The target is an ASCH domain-containing protein from an unclassified member of Candidatus Bathyarchaeota. Its site consists of helices and adjoining loops, where lysines and arginines surround a patch of hydrophobic side chains.

Target sequence: MLESWLNTMKVKQLNFKKEYKHILQTGRKITTIRTKTDLKPGDIVELVAGGESCGYARVKSITRKRVSELNRKDAIRDGFKNIRELLKTLKKYYSNLTPESYVYIISFEKSSLKPNSQKRKRKTSICK

The binder is an antibody Fv, numbered sequentially along each chain, and it starts as: VH: QVQLVQSGAEVKKPGSSVKVSCKASGGTFTDHDINWVRQAPGQGLEWMGGIDPFFLVTNYAQKFQGRVTITADKSTSTAYMELSSLRSEDTAVYYCARDRYDESSGTFSMDVWGQGTTVTVSS VL: QSVLTQPPSASGTPGQRVTISCSGSSSNIGSNSVNWYQQLPGTAPKLLIYDNNKRPSGVPDRFSGSKSGTSASLAISGLQSEDEADYYCAAENKDGDVEVFGGGIKLTVL

A model of the two together, with the target as the first chain:
Amino acid sequence: MLESWLNTMKVKQLNFKKEYKHILQTGRKITTIRTKTDLKPGDIVELVAGGESCGYARVKSITRKRVSELNRKDAIRDGFKNIRELLKTLKKYYSNLTPESYVYIISFEKSSLKPNSQKRKRKTSICK
Amino acid sequence: QVQLVQSGAEVKKPGSSVKVSCKASGGTFTDHDINWVRQAPGQGLEWMGGIDPFFLVTNYAQKFQGRVTITADKSTSTAYMELSSLRSEDTAVYYCARDRYDESSGTFSMDVWGQGTTVTVSS
Amino acid sequence: QSVLTQPPSASGTPGQRVTISCSGSSSNIGSNSVNWYQQLPGTAPKLLIYDNNKRPSGVPDRFSGSKSGTSASLAISGLQSEDEADYYCAAENKDGDVEVFGGGIKLTVL
């Protein structure tokens, strides 16, 4: 009964640039910062970098902050060396942001739970 | 090309404040950080803090935390550094510098410097 | 009092190769790139080397930088009288939110 439900459920994806693949695999990147999200705590997502699956994660929390409130810890969890590197990257991807704009910090943890992957047809290659 | 022009020399009494300006010309003001670095007579360079002028996020050396305020005005392409509760040991040349972000390496370097502003604190 | 340690002075003669050292720790040079700044007498500092070993446009190739572990070096080949200046190494701390400088080294060309 539960297995049948999992077999028909489409897994939401968090898509990343190819360059984030390694730090997703090593667990150095445990958040993503987005301007919009429909995710909720507890959701299971597939982490996809450059079109390759890097496994699955559970959404731990979603925190809304103004860009001006982002700090060093937010940057480190997002896979950056410091707040300055994070801010330059946000400007590159979201050039309309202001200091007062809100962003969502989506915290996730790797999950060993695999939705019934032996029975599923996948279009995403494995990230490893 | 990119130039940073600072406000003129100042003579201040202990306990007062000073505000130094740094006007950028050429390039895009908000693309790179502005750092403030001081140099006491006969001494080395000392980083005070910096600002991302796009997001207005600041960073300060712990030594100056609570005494320094760094701001930026995008409309005039000008950064400011204000140092309060001045003491004689704050006598120095104060530089602003553009901290250029190299996207390919993810690193910063101060590639353009202002001419410096001499601040003398005397009792 | 500087976080990065440099000898206070060095000297050389025209045409010589000199090497200027900078010693730090795992919390700065060991974790982050090193920049080098040249300060001619009475002038503002100038970027000489960035990202350990890269030269900005206009810096001659006789200036070279390197990094090994927690130490960095600036080499000047074919030393010239105009190279007489103070030289500073710089790096971010491990957290990347604080810039630290060496104490500077006065290079005299004899």

Every structure and outcome here is computed, so binding is predicted rather than measured. Each mutant is compared with the parent sequence, the best design up to that point.

## VH 52 and VL 95

What happens with D to G at position 52 of VH and D to I at position 95 of VL? The mutant is predicted to bind far worse. In the parent sequence, VH D52 rests against target L87 and pairs with target K88, while VL D95 pairs with target R72. Neither replacement can form a salt bridge, a plausible cause, although no reliable complex emerges to confirm it.

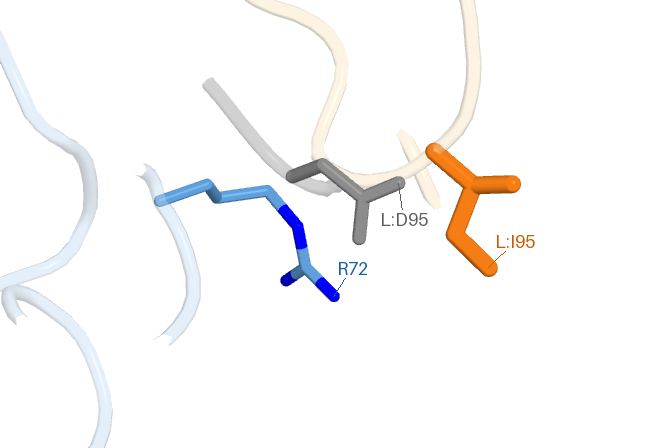
VL D to I at position 95 is overlaid on the earlier pose beside target R72, with the old side chain gray, the new orange and the target's residues blue. Dashes in these pictures mark polar contacts in a single prediction; the text goes by what most predictions agree on, which may be fewer bonds.

## VH 103 and VL 93

How about E to Q at position 103 of VH with N to R at position 93 of VL? This pair outperforms in silico and becomes the parent sequence. VH 103 gives up its salt bridge to target K92 and now only grazes it. VL 93 makes no lasting contact before or after, but neighbouring VL K94 gains a backbone hydrogen bond to target R72. Either swap could be responsible.

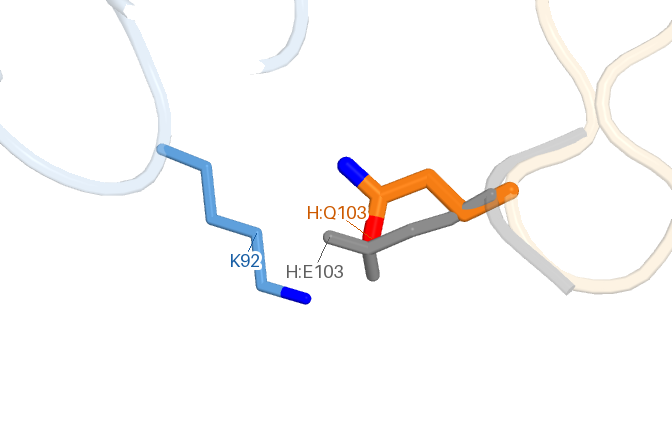
VH E to Q at position 103 appears with target K92.

## VH 52 and 56

What do you expect from D to G at position 52 and L to Y at position 56, both in VH? Predicted affinity is much lower. Glycine removes the side chain that meets target L87 and K88, and tyrosine puts a bulkier group where leucine touches target P99. The binder can no longer be placed with confidence, and the two effects cannot be separated.

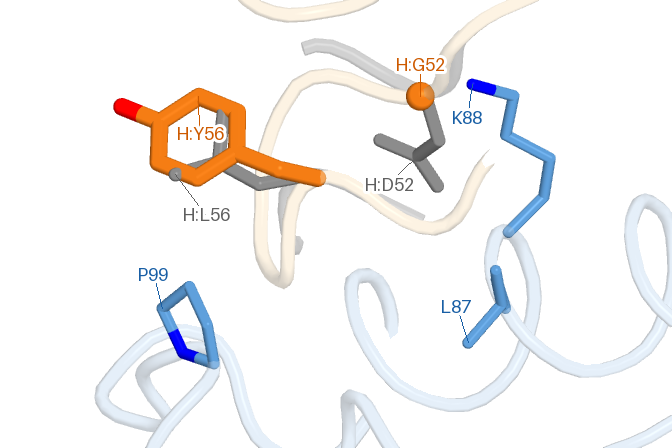
VH D to G at position 52 and L to Y at position 56 are overlaid on the earlier pose near target L87, K88 and P99.

## VH 57

Does one added carbon, V to I at position 57 of VH, matter? The swap is predicted to be neutral and is not kept. Valine contacts target S68 and L87, whereas isoleucine retains only L87. Elsewhere, VH F108 gains target E85, while VH D52 and L56 slip off target L87 and P99, respectively. These shifts seem to balance.

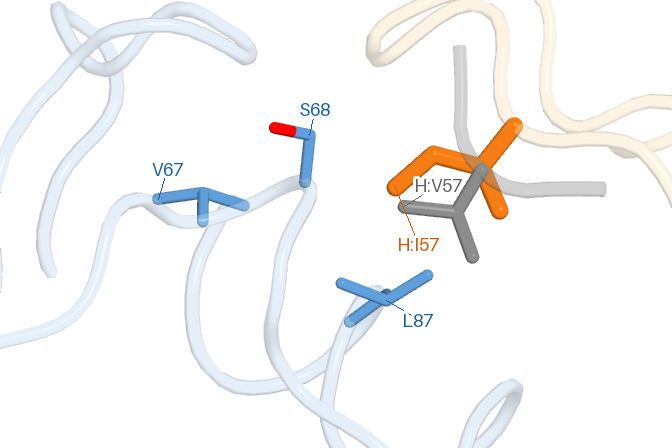
VH V to I at position 57 is shown among target V67, S68 and L87.

## VH 52 and VL 96

What follows from D to K at position 52 of VH plus G to D at position 96 of VL? The mutant underperforms badly in silico. A positive charge replaces the acid paired with target K88, and an acid replaces a glycine that skims target R72. Repulsion between the lysines is a reasonable guess, but the modelled complex is too uncertain to show it.

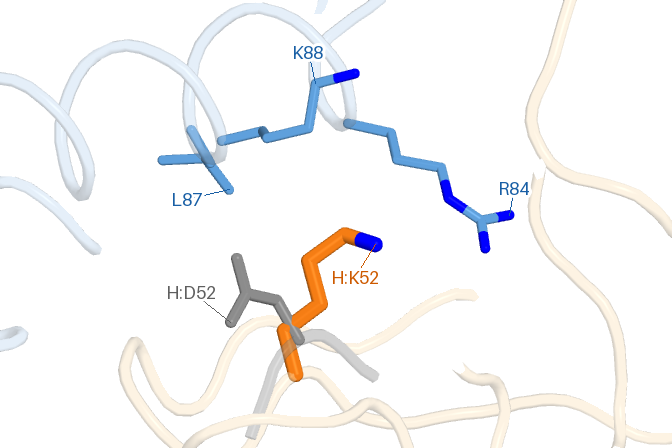
VH D to K at position 52 is drawn with target R84, L87 and K88.

## VH 55 and VL 97

How does the binder take F to I at position 55 of VH and D to T at position 97 of VL? Together they are expected to hurt greatly. VH F55, in the second heavy-chain loop, nestles among target V67, L87, L90, K91, L97 and T98, and VL D97 hydrogen bonds to the backbone of target I83. No dependable arrangement is found for the mutant. Isoleucine, though hydrophobic, may not fill the ring's space.

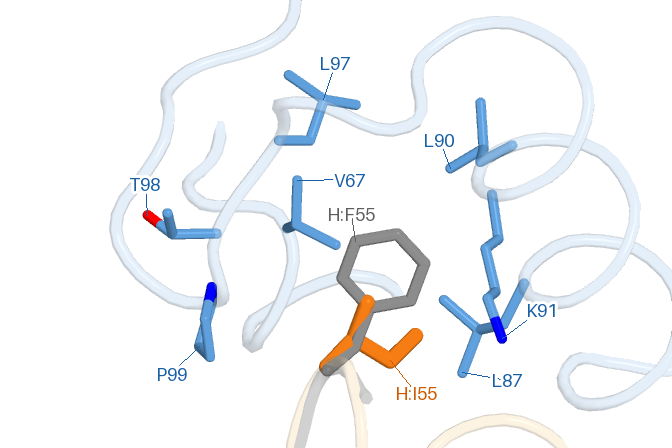
VH F to I at position 55 is overlaid on the earlier pose amid target V67, L87, L90, K91 and L97.

## VH 33

And D to S at position 33 of VH? This swap is predicted to be beneficial and is carried forward. Aspartate forms salt bridges with target R84 and K88, while serine hardly reaches R84. Meanwhile, target K91 changes partners from VH D31 to VH D52. Lost bridges do not readily explain a gain; perhaps the aspartate crowds other binder acids or pays too much to shed its water.

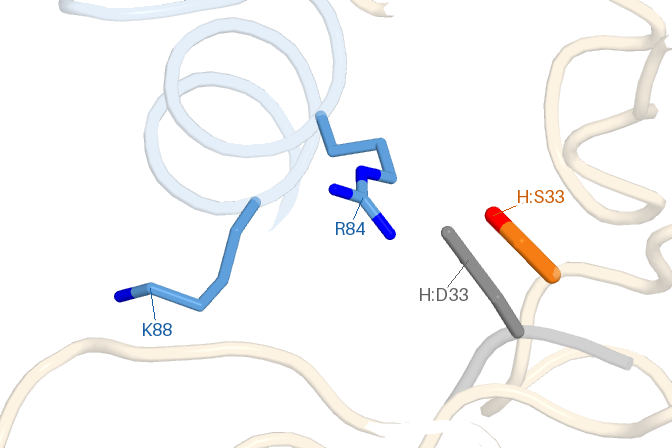
VH D to S at position 33 appears beside target R84 and K88.

## VH 56

What does L to G at position 56 of VH do? It is predicted to be strongly deleterious. Leucine lies against target P99, and with glycine the complex has no convincing placement. Glycine both removes a hydrophobic contact and frees the backbone, which may unsettle the loop carrying VH F55.

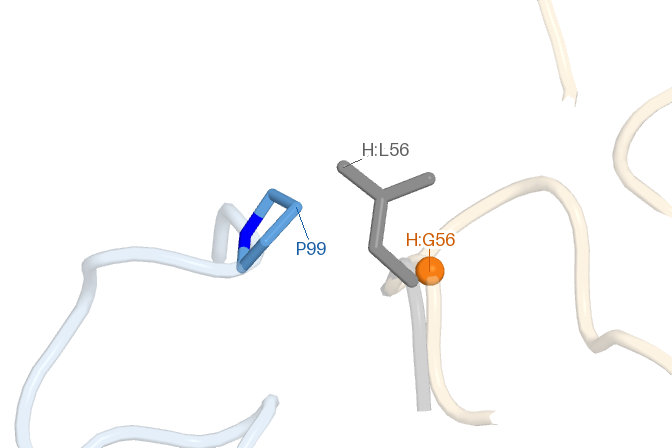
VH L to G at position 56 is shown with target P99.

## VH 57 again

Where does V to L at position 57 of VH leave us? Predicted affinity falls steeply. Valine now touches target S68, I83 and L87, whereas leucine yields no trustworthy structure. Since isoleucine is tolerated and has the same mass, shape is the likelier issue: valine and isoleucine branch next to the backbone, leucine one carbon farther out.

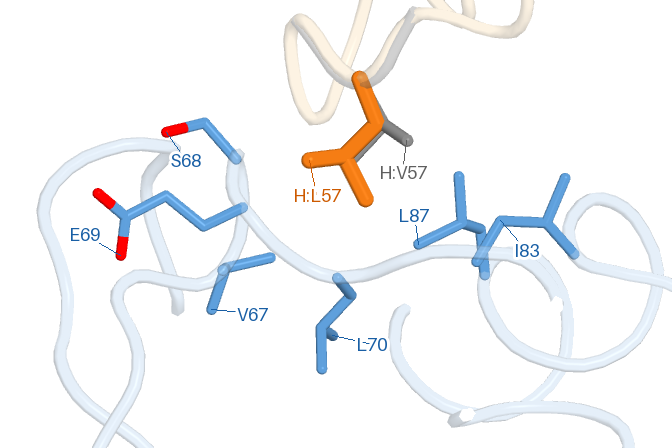
VH V to L at position 57 is overlaid on the earlier pose near target S68, I83 and L87.

## VH 108

Would F to E at position 108 of VH help or hurt? It is expected to hurt. Like phenylalanine, glutamate lies along target R84, and it adds a salt bridge there. However, VH D99 loses its own bridge to that arginine, suggesting that the acids compete for one partner.

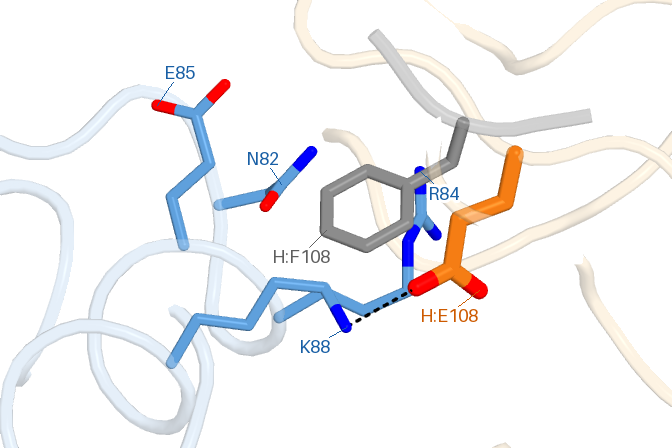
VH F to E at position 108 is drawn with target N82, R84, E85 and K88.

## VH 99 and VL 92

What comes of D to E at position 99 of VH with E to L at position 92 of VL? The mutant is predicted to bind worse. VH E99 preserves the salt bridge to target R84, but VL L92 forfeits both a bridge to R84 and a hydrogen bond to target N82. Those losses may outweigh the new bonds from VL D97 to target R84, though neither swap is tested alone.

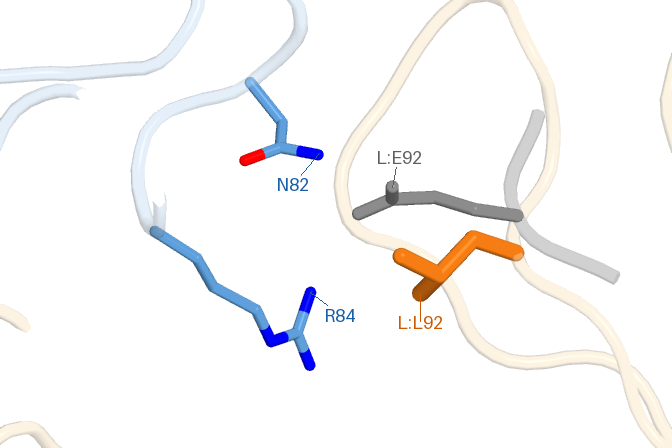
VL E to L at position 92 appears with target N82 and R84.

## VH 55 and 101

How do F to V at position 55 and Y to E at position 101 fare together in VH? They underperform by a wide margin in silico. The parent sequence has one ring in the hydrophobic patch around target L87 and L90, and the other against target K88. The mutant's contacts are uncertain, but valine is probably too small to cover that patch.

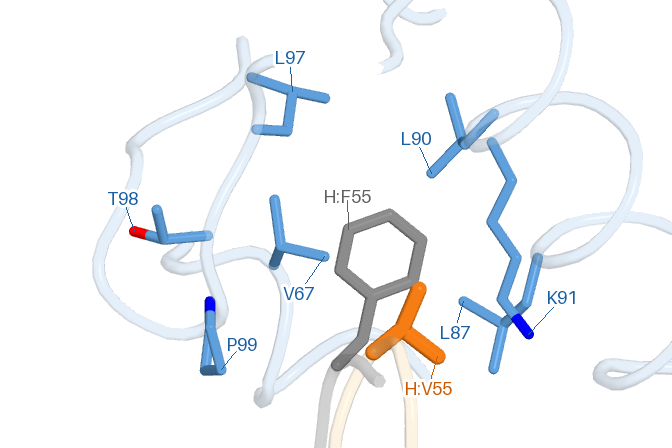
VH F to V at position 55 is overlaid on the earlier pose amid target V67, L87, L90, K91 and L97.

## VL 97

What about D to G at position 97 of VL? Predicted affinity is essentially unchanged, and the parent sequence stays. Aspartate contacts target N82 and I83 and bonds to the latter's backbone, while glycine merely brushes N82. A new backbone hydrogen bond from VL G96 to target R72 may compensate.

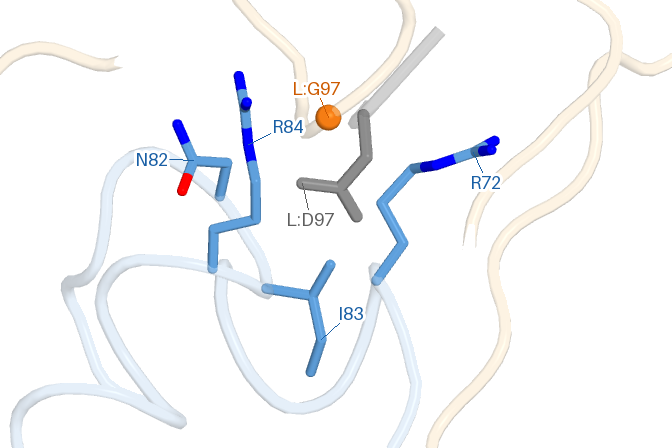
VL D to G at position 97 is shown with target R72, N82, I83 and R84.

## VH 55 and 101 again

What if VH takes F to T at position 55 and Y to N at position 101? Binding is predicted to be far worse. Small polar side chains replace the rings facing the target's hydrophobic patch and its K88, and no clear binding mode results. Every mutant lacking VH F55 fares this way, which implicates that ring, although each carries a second swap.

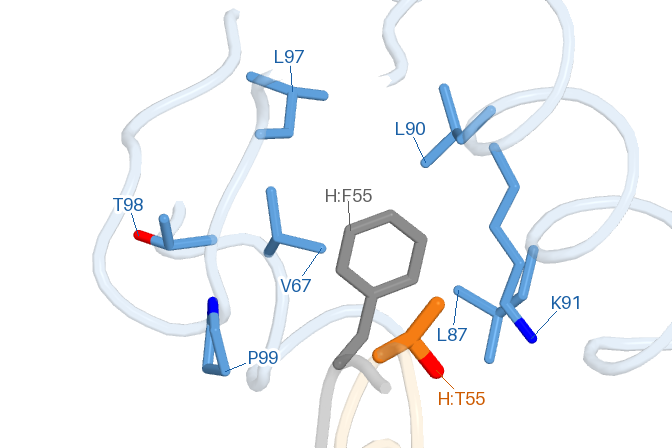
VH F to T at position 55 is overlaid on the earlier pose amid target V67, L87, L90, K91 and L97.

## VH 101 and 108

What is the effect of Y to K at position 101 and F to L at position 108, both in VH? The pair is predicted to bind better, and both swaps are kept. VH 101 lets go of target K88, VH L108 scarcely meets target R84, and VL E92 loses its hydrogen bond to target N82. In return, VH G106 gains a backbone hydrogen bond to target R84. The third heavy-chain loop may settle better without the rings, but neither swap can claim the credit alone.

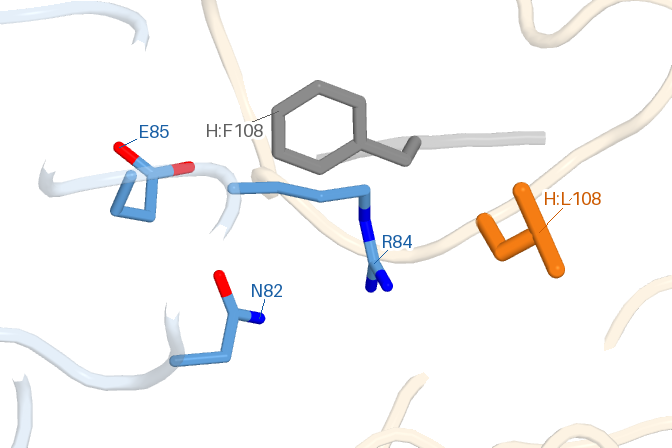
VH F to L at position 108 is drawn with target N82, R84 and E85.

## VH 54 and 105

How would you call F to R at position 54 with S to L at position 105 in VH? The combination is predicted to be severely deleterious. VH F54 leans on target K91, and VH S105 sits at the fringe of target K81 and E85. Arginine may be repelled by target K91, or leucine may crowd the edge; without a credible complex, both remain guesses.

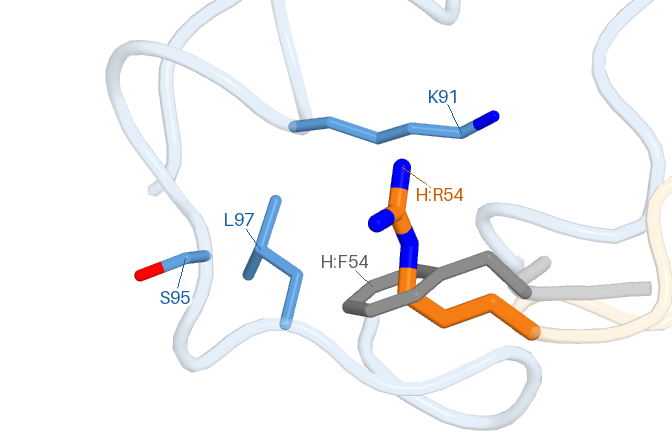
VH F to R at position 54 is overlaid on the earlier pose near target K91, S95 and L97.

## VH 103 and VL 94

What do Q to D at position 103 of VH and K to W at position 94 of VL bring? Predicted affinity is far lower. VH 103 goes from grazing target K88 to a backbone hydrogen bond with it, VL 94 keeps its backbone bond to target R72, and VL E92 regains its bond to target N82. However, VL D95 loses its backbone bond to target R72, and VL D97 comes away from target R72 and N82. The light-chain loop may be disturbed, but these contacts hardly explain so large a drop.

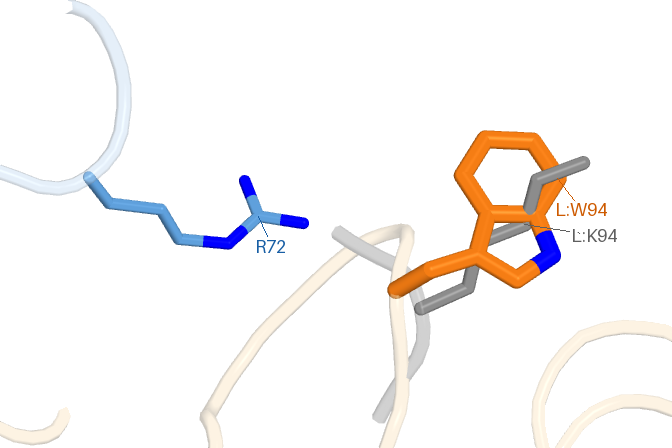
VL K to W at position 94 appears beside target R72.

## What the target wants

The best design has D to S at position 33, Y to K at position 101, E to Q at position 103 and F to L at position 108 in VH, plus N to R at position 93 in VL. It is predicted to bind far better than the start, with a confidently modelled interface.

Its sequence: VH: QVQLVQSGAEVKKPGSSVKVSCKASGGTFTDHSINWVRQAPGQGLEWMGGIDPFFLVTNYAQKFQGRVTITADKSTSTAYMELSSLRSEDTAVYYCARDRKDQSSGTLSMDVWGQGTTVTVSS VL: QSVLTQPPSASGTPGQRVTISCSGSSSNIGSNSVNWYQQLPGTAPKLLIYDNNKRPSGVPDRFSGSKSGTSASLAISGLQSEDEADYYCAAERKDGDVEVFGGGIKLTVL

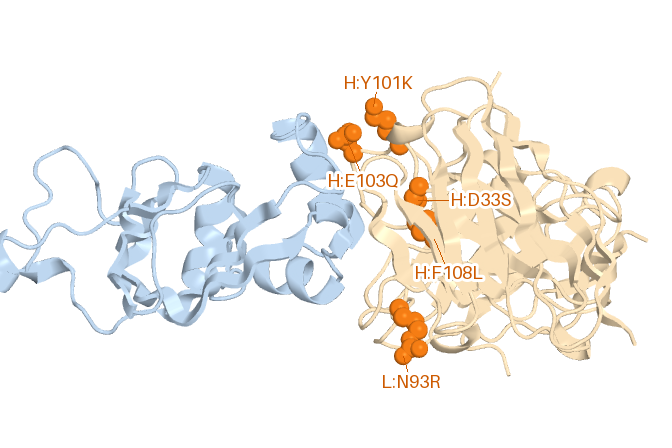
The whole final complex shows the target in pale blue, the binder in pale orange and the side chains changed from the start as orange spheres.

The predictions favor a hydrophobic second heavy-chain loop: VH F55 in the patch around target V67, L87, L90 and L97, VH F54 along target K91, VH L56 on target P99, and valine or isoleucine at VH 57. Around it they favor a few well-placed acids, with VH D52 at target K91, and VH D99 and VL E92 at target R84. Backbone hydrogen bonds from VH G106 to target N82, R84 and E85, and from VL K94 and D95 to target R72, extend the interface.

They disfavor shrinking VH 55 or 56, leucine at VH 57, losing the acid at VH 52 or VL 92, and positive charge at VH 54, though much of that evidence comes from paired swaps. Nor does this basic site reward every acid: the favored design has uncharged side chains at VH 33, 103 and 108, even though an acid can form a salt bridge from each.